Editing a nanobody against a LexA family regulator

The starting design is a 121-residue nanobody modelled against the strands and neighbouring loops of a LexA family transcriptional regulator from Enterobacterales. All structures here are computed, and each edit's effect is inferred from a predicted interface rather than measured.

Target sequence: MGFPSPAADYTEKPISLDALCIHKPHATYFMRAGQAYLRAGIQKGATLVVDASVKPFDGSIVIVALGGEFVVKRLRLHPAPALLPLDYAGTPVPIDLDDMDENNATRIFGVMTYCVNDMRTAEFDDTPYGIDS

Starting nanobody: QVQLVESGGGLVQAGGSLRLSCAASGFTSSNNLMAWYRQAPGKEREWVAAIFERLDYIRYADSVKGRFTISRDNAKNTVYLQMNSLKPEDTAVYYCNVRLGLVAVDGDSYWGQGTQVTVSA

Co-folded model of the target and the binder:
Amino acid sequence: MGFPSPAADYTEKPISLDALCIHKPHATYFMRAGQAYLRAGIQKGATLVVDASVKPFDGSIVIVALGGEFVVKRLRLHPAPALLPLDYAGTPVPIDLDDMDENNATRIFGVMTYCVNDMRTAEFDDTPYGIDS
Amino acid sequence: QVQLVESGGGLVQAGGSLRLSCAASGFTSSNNLMAWYRQAPGKEREWVAAIFERLDYIRYADSVKGRFTISRDNAKNTVYLQMNSLKPEDTAVYYCNVRLGLVAVDGDSYWGQGTQVTVSA
């Protein structure tokens, strides 16, 4: 129906970010956003919760290992697997999800499951719609 | 303050070997991505090898696979690049790079000043 009543909140376990965000501790990593992705609601400096055990799915936000760096992309599976920029239009980059070569320089490291922004220092996209990406 | 200092470069004949070192200060954990890059005159800088031990991540560019080995000595806070079977095409300035653990998905990294490697025919 809607949110639980305030009285119901007194009977629930206290909320813990660890309990909310960490389901597979050995495969969960915390990373920091080195730039903002404001269309995706990610501010620069946000803590990114990344789960390497989650199978990437269509539309998922993924962390991709590219040789000497990790980057944020959006996965598109159709018509064929490709990586897209997260928060602007760009050319899809094909990716082979079935590549079993551990020496492949490009691979999906994990799926971003949660983002924690520090709202005290929040940046906003205050540019009128359609002008800036 | 993060500092990276490369050493071990020099002149070597084709087929020879060199071992580069990158001494790091300002951080001490293995919770970081360290990499070697190289840049030849008139060319774009290219990635060579990377190591991130906490993530079991060790990778090489195709041009150096089987010839170069990246390794790390955490007690000395130093990263190495063992370069075997060197070719004239490996001639470049080699740079060490680090991205700290929780820092910089798509963010800032730190660079050394580089060390020259010259491979004569």

Numbering runs sequentially along each chain, without an antibody scheme. In the binder's CDR3 loop, Val105 rests on target Met31, Phe70, Val71 and Val72, while Asp106 hydrogen-bonds to target Tyr37 and Arg99 forms a salt bridge with target Glu69. Leu33 of CDR1 and Leu55 of CDR2 also meet target Phe70. CDR2's Tyr57 and framework Trp47 sit by target Gly67.

Trial 1. What does Y57F, in CDR2, do?

Result: It comes out about level with the starting design in the prediction. Tyrosine touches target Ala65 and hydrogen-bonds to the Gly67 backbone. Phenylalanine loses that bond but lies against target Ala65, Arg107 and Phe109, suggesting that the hydroxyl is dispensable while the ring remains. Tyr57 stays.

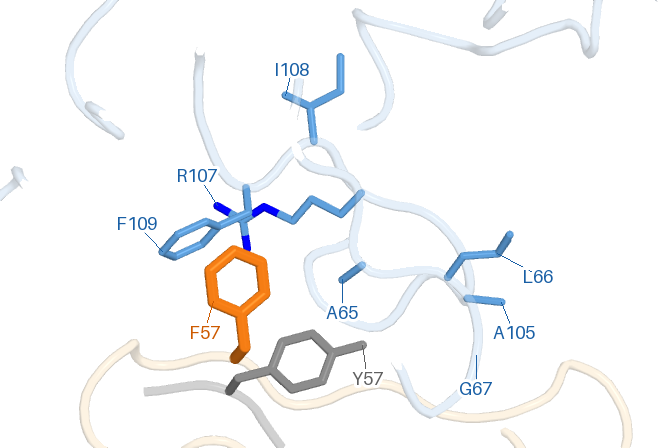
Y57F beside target Ala65, Gly67, Arg107 and Phe109, with the old side chain gray, the new one orange and target residues blue. Throughout, dashed lines are the polar contacts of just the one model drawn; the text goes by what most predictions agree on, which may be fewer bonds.

Trial 2. How does D106M, in CDR3, fare?

Result: The prediction puts it far behind the starting design. Aspartate touches target Gln35 and Val71 and hydrogen-bonds to Tyr37 and the backbones of Phe70 and Val72. With methionine, the binder cannot be placed reliably. A longer, nonpolar side chain probably cannot sustain that polar network, and Asp106 is kept.

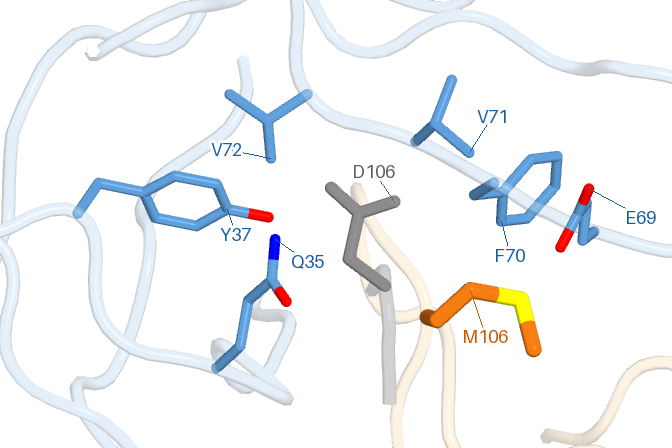
D106M, laid onto the earlier design's pose, near target Gln35, Tyr37, Phe70 and Val72.

Trial 3. What follows from R59Y, in CDR2?

Result: This variant comes out behind the starting design and is dropped. Arginine lies against target Glu102 and Asn103 and hydrogen-bonds to the Glu102 backbone, although it is also near the positive Arg107. Tyrosine leaves the pose uncertain, so arginine's hold on this acidic loop may outweigh any repulsion.

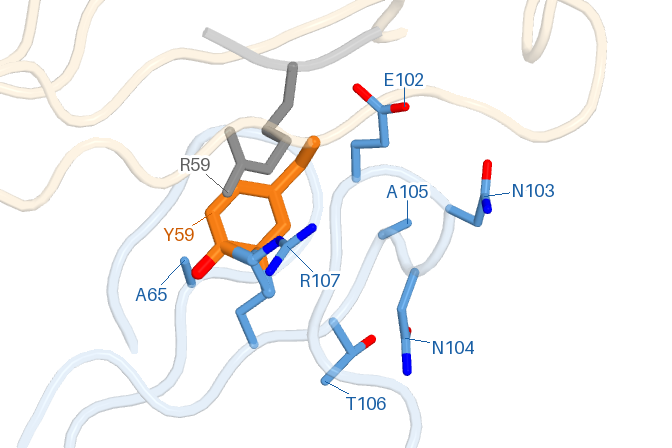
R59Y near target Glu102, Asn103 and Arg107.

Trial 4. What happens with G101P, in CDR3?

Result: It comes out ahead in the prediction and becomes the best design so far. Glycine has no consistent partner, whereas proline rests against target Arg32. Binder Asp56 gains a backbone hydrogen bond to target Arg107, and binder Tyr57 bonds to the backbone of target Ala105, though binder Arg59 leaves target Asn103. Proline may help both by adding contact and by stiffening the loop.

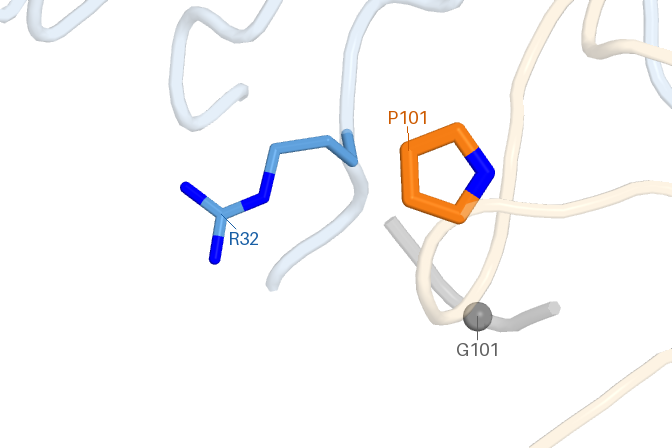
G101P beside target Arg32, with the old binder laid onto the new pose.

Trial 5. With G101P carried forward, what does D106G do?

Result: It falls behind the best design so far. Aspartate's hydrogen bonds to target Tyr37 and Phe70 and its contacts with Gln35 and Val71 give way to a faint touch on Gly34. As with methionine, losing the carboxylate is a likely cost, and glycine may also loosen the backbone pairing.

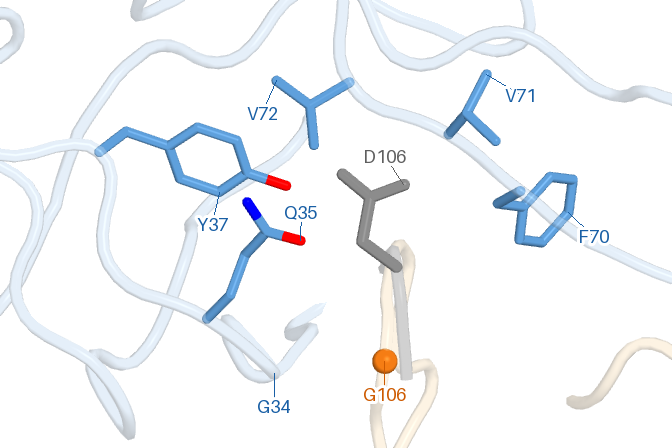
D106G among target Gly34, Gln35, Tyr37 and Val71.

Trial 6. How does Y57S compare with the best design so far?

Result: It comes out far behind in the prediction. In this design, tyrosine leans on target Ala65 and Arg107 and hydrogen-bonds to the backbones of Gly67 and Ala105. Serine yields no dependable pose. It keeps a hydroxyl but probably has too little reach and surface to replace the ring.

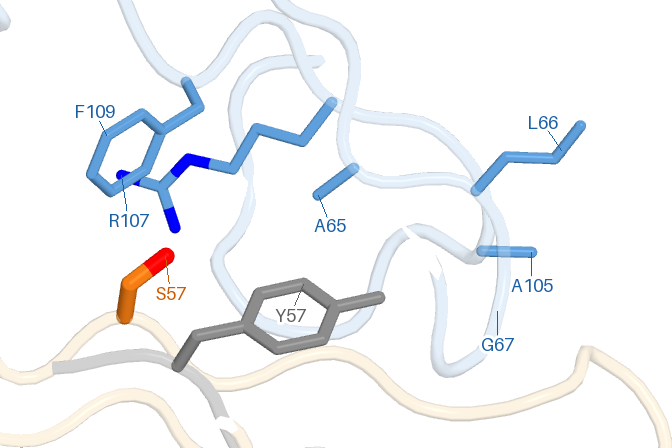
Y57S near target Ala65, Gly67, Ala105 and Arg107.

Trial 7. What is the effect of Y57I?

Result: The prediction leaves this variant far behind too. Tyrosine's contacts around target Ala65 and Gly67 are replaced by no trustworthy arrangement. Since phenylalanine is tolerated in the starting design, hydrophobicity alone seems insufficient, and a flat ring probably fits where a short, branched chain does not.

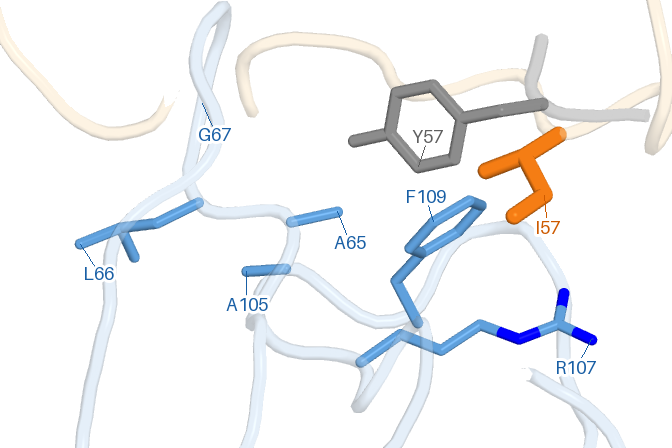
Y57I near target Ala65, Gly67 and Phe109.

Trial 8. How does L33K, in CDR1, turn out?

Result: It lands far behind the best design so far. Leucine covers target Gly68, Glu69 and Phe70, while the lysine variant has no settled placement. Although target Glu69 offers an opposite charge, burying lysine beside the Phe70 ring may cost more than any attraction repays.

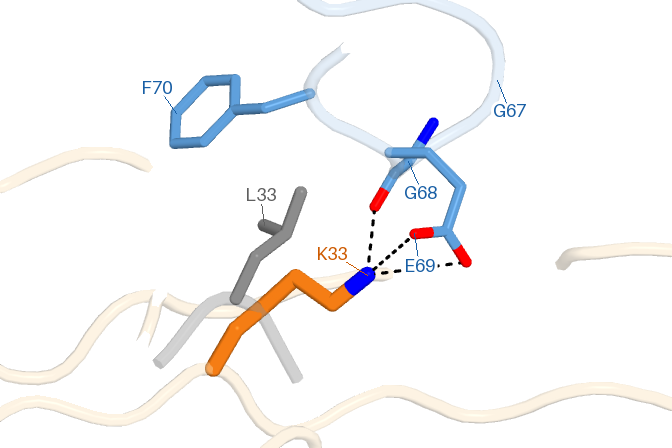
L33K facing target Gly68, Glu69 and Phe70.

Trial 9. What does P101W, in CDR3, change?

Result: Tryptophan comes out behind proline in the prediction, so Pro101 stays. Both touch target Arg32, but the hydrogen bonds that accompany proline, from binder Asp56 and Tyr57 to target Arg107 and Ala105, disappear. This suggests that proline's effect on loop shape matters more than bulk against the target.

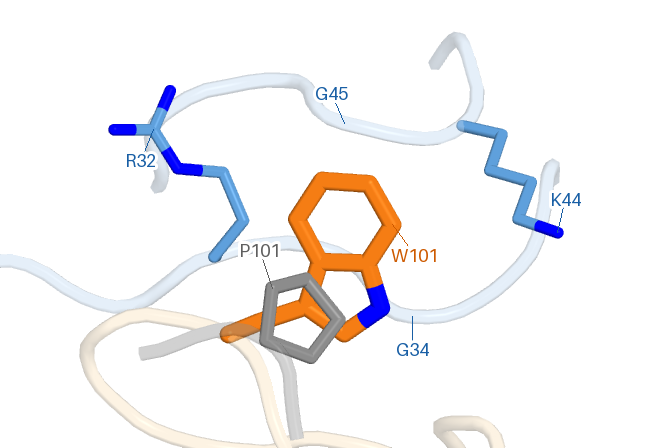
P101W near target Arg32, Gly34 and Lys44.

Trial 10. How does A104V, in CDR3, fare?

Result: The edit puts the design behind and is not kept. Alanine grazes target Arg32 and Phe70, and valine only grazes Arg32, Ala33 and Gly34, while binder Asp56 loses its bond to target Arg107. The branched side chain adds no firm contact and may shift the loop.

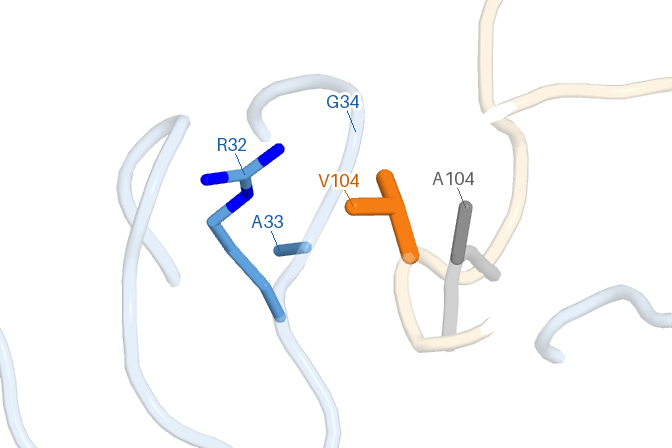
A104V beside target Arg32, Ala33 and Gly34.

Trial 11. What follows from L102E, in CDR3?

Result: It comes out ahead in the prediction and joins G101P in the best design so far. Leucine and glutamate both make only slight contact with target Arg32, though binder Asp106 regains its hydrogen bond to the backbone of target Val72. A negative charge in the vicinity of that arginine may help, but no salt bridge appears, and the contacts do not settle the cause.

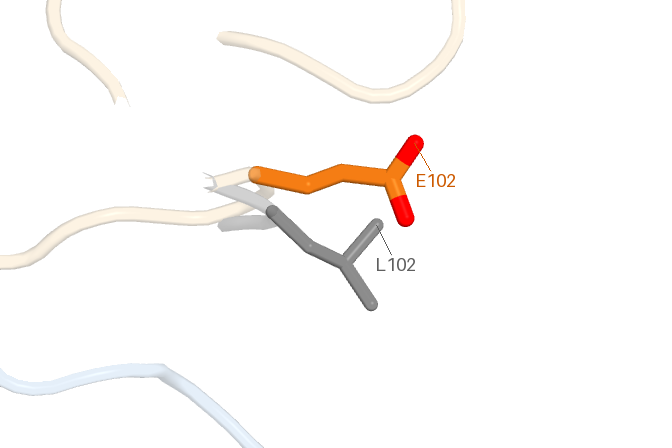
L102E on the binder, with no target residue close enough to be drawn.

Trial 12. On the G101P+L102E design, what does Y57M do?

Result: The variant trails far behind in the prediction. Tyrosine touches target Ala65 and Gly67 and bonds to the backbones of Gly67 and Ala105, whereas methionine finds no lasting contact. A flexible chain seems no better a substitute for an aromatic ring than serine or isoleucine.

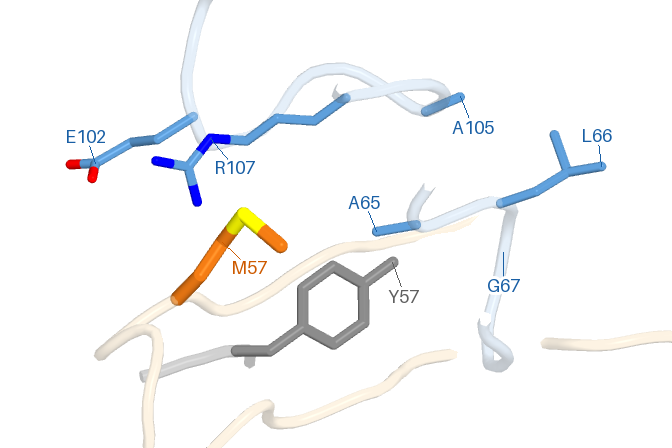
Y57M near target Ala65, Gly67 and Ala105.

Trial 13. What is the effect of L33E?

Result: It comes out behind the best design so far. Glutamate retains leucine's contacts with target Gly68 and Phe70, but swaps packing against Glu69 for a hydrogen bond to its backbone. That bond probably does not repay the cost of placing a negative charge next to an aromatic ring and another acid.

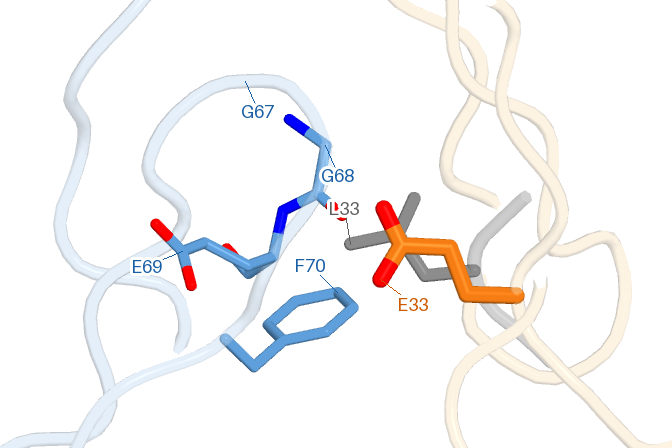
L33E facing target Gly68, Glu69 and Phe70.

Trial 14. How does L33V turn out?

Result: Valine comes out far behind leucine in the prediction. Where leucine spans target Gly68, Glu69 and Phe70, valine just brushes Gly68. It is also nonpolar, but appears too short to reach the rest of the patch.

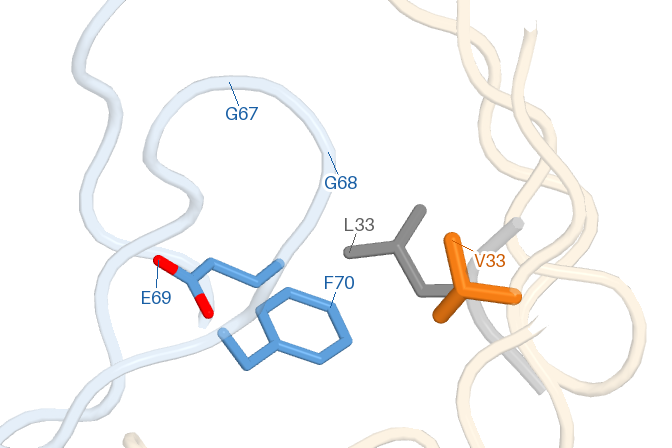
L33V beside target Gly68, Glu69 and Phe70.

Trial 15. What happens with L33Y?

Result: The prediction places it far behind, and Leu33 stays. Tyrosine meets target Gly68, Glu69 and Phe70 as leucine does, and adds a hydrogen bond to the Gly67 backbone. These contacts do not explain the loss, though the larger, stiffer side chain may fit awkwardly.

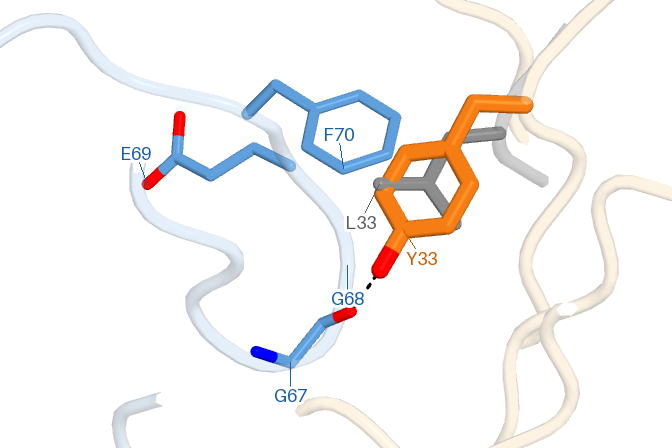
L33Y next to target Gly67, Gly68, Glu69 and Phe70.

Trial 16. How does R99I, in CDR3, fare?

Result: It comes out ahead in the prediction and is kept. Arginine forms a salt bridge with target Glu69 and a hydrogen bond to the Gly68 backbone, while isoleucine only skims those residues. Elsewhere, binder Tyr57 gains contact with target Phe70, and binder Arg59 loses a bond to the backbone of target Asn104. The local contacts do not explain the gain, but a smaller side chain may let the neighbouring nonpolar surfaces settle together.

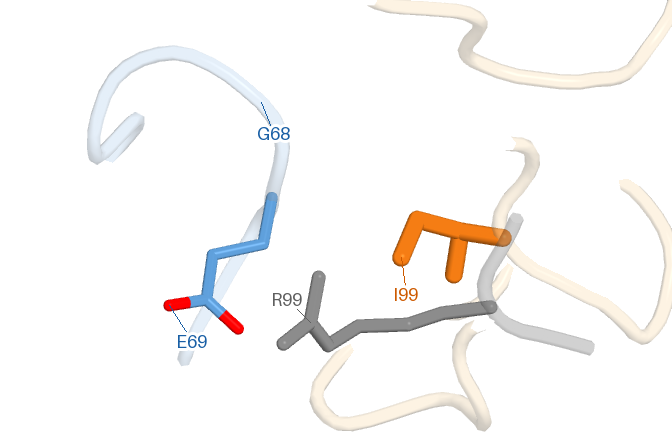
R99I beside target Gly68 and Glu69.

The best design overall is R99I+G101P+L102E. It comes out far ahead of the starting design in the prediction, with moderate confidence in its modelled interface.

Final nanobody: QVQLVESGGGLVQAGGSLRLSCAASGFTSSNNLMAWYRQAPGKEREWVAAIFERLDYIRYADSVKGRFTISRDNAKNTVYLQMNSLKPEDTAVYYCNVILPEVAVDGDSYWGQGTQVTVSA

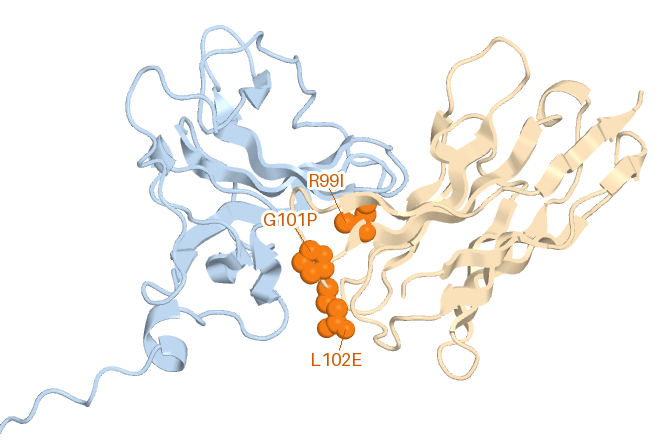
The final complex, with the target pale blue, the binder pale orange and the side chains changed by R99I+G101P+L102E as orange spheres.

The predictions favor a binder that surrounds target Phe70 with nonpolar side chains and pairs its CDR3 backbone with the target's. In the final design, binder Leu33, Leu55, Tyr57 and Val105 all touch that residue. Leu55 also meets target Tyr29 and Phe109, while Val105 nestles among target Met31, Leu48, Ile63, Val71 and Val72. Binder Val103, Val105 and Asp106 supply backbone hydrogen bonds to target Arg32, Gly34 and Phe70. Binder Leu55, Val103 and Val105 are never edited, so their importance rests on modelled contacts alone.

Among the side chains tried on the binder, the predictions favor leucine at 33, an aromatic ring at 57, arginine at 59 and aspartate at 106, where it can bond to target Tyr37. At the CDR3 positions with lighter contact, they favor isoleucine at 99, proline at 101, glutamate at 102 and the small alanine at 104. They count against charged, shorter or bulkier residues at 33, nonaromatic residues at 57, and loss of the carboxylate at 106. They also caution against choosing a side chain for one hydrogen bond or salt bridge, since around target Gly68, Glu69 and Phe70, a nonpolar residue of suitable size appears to matter more.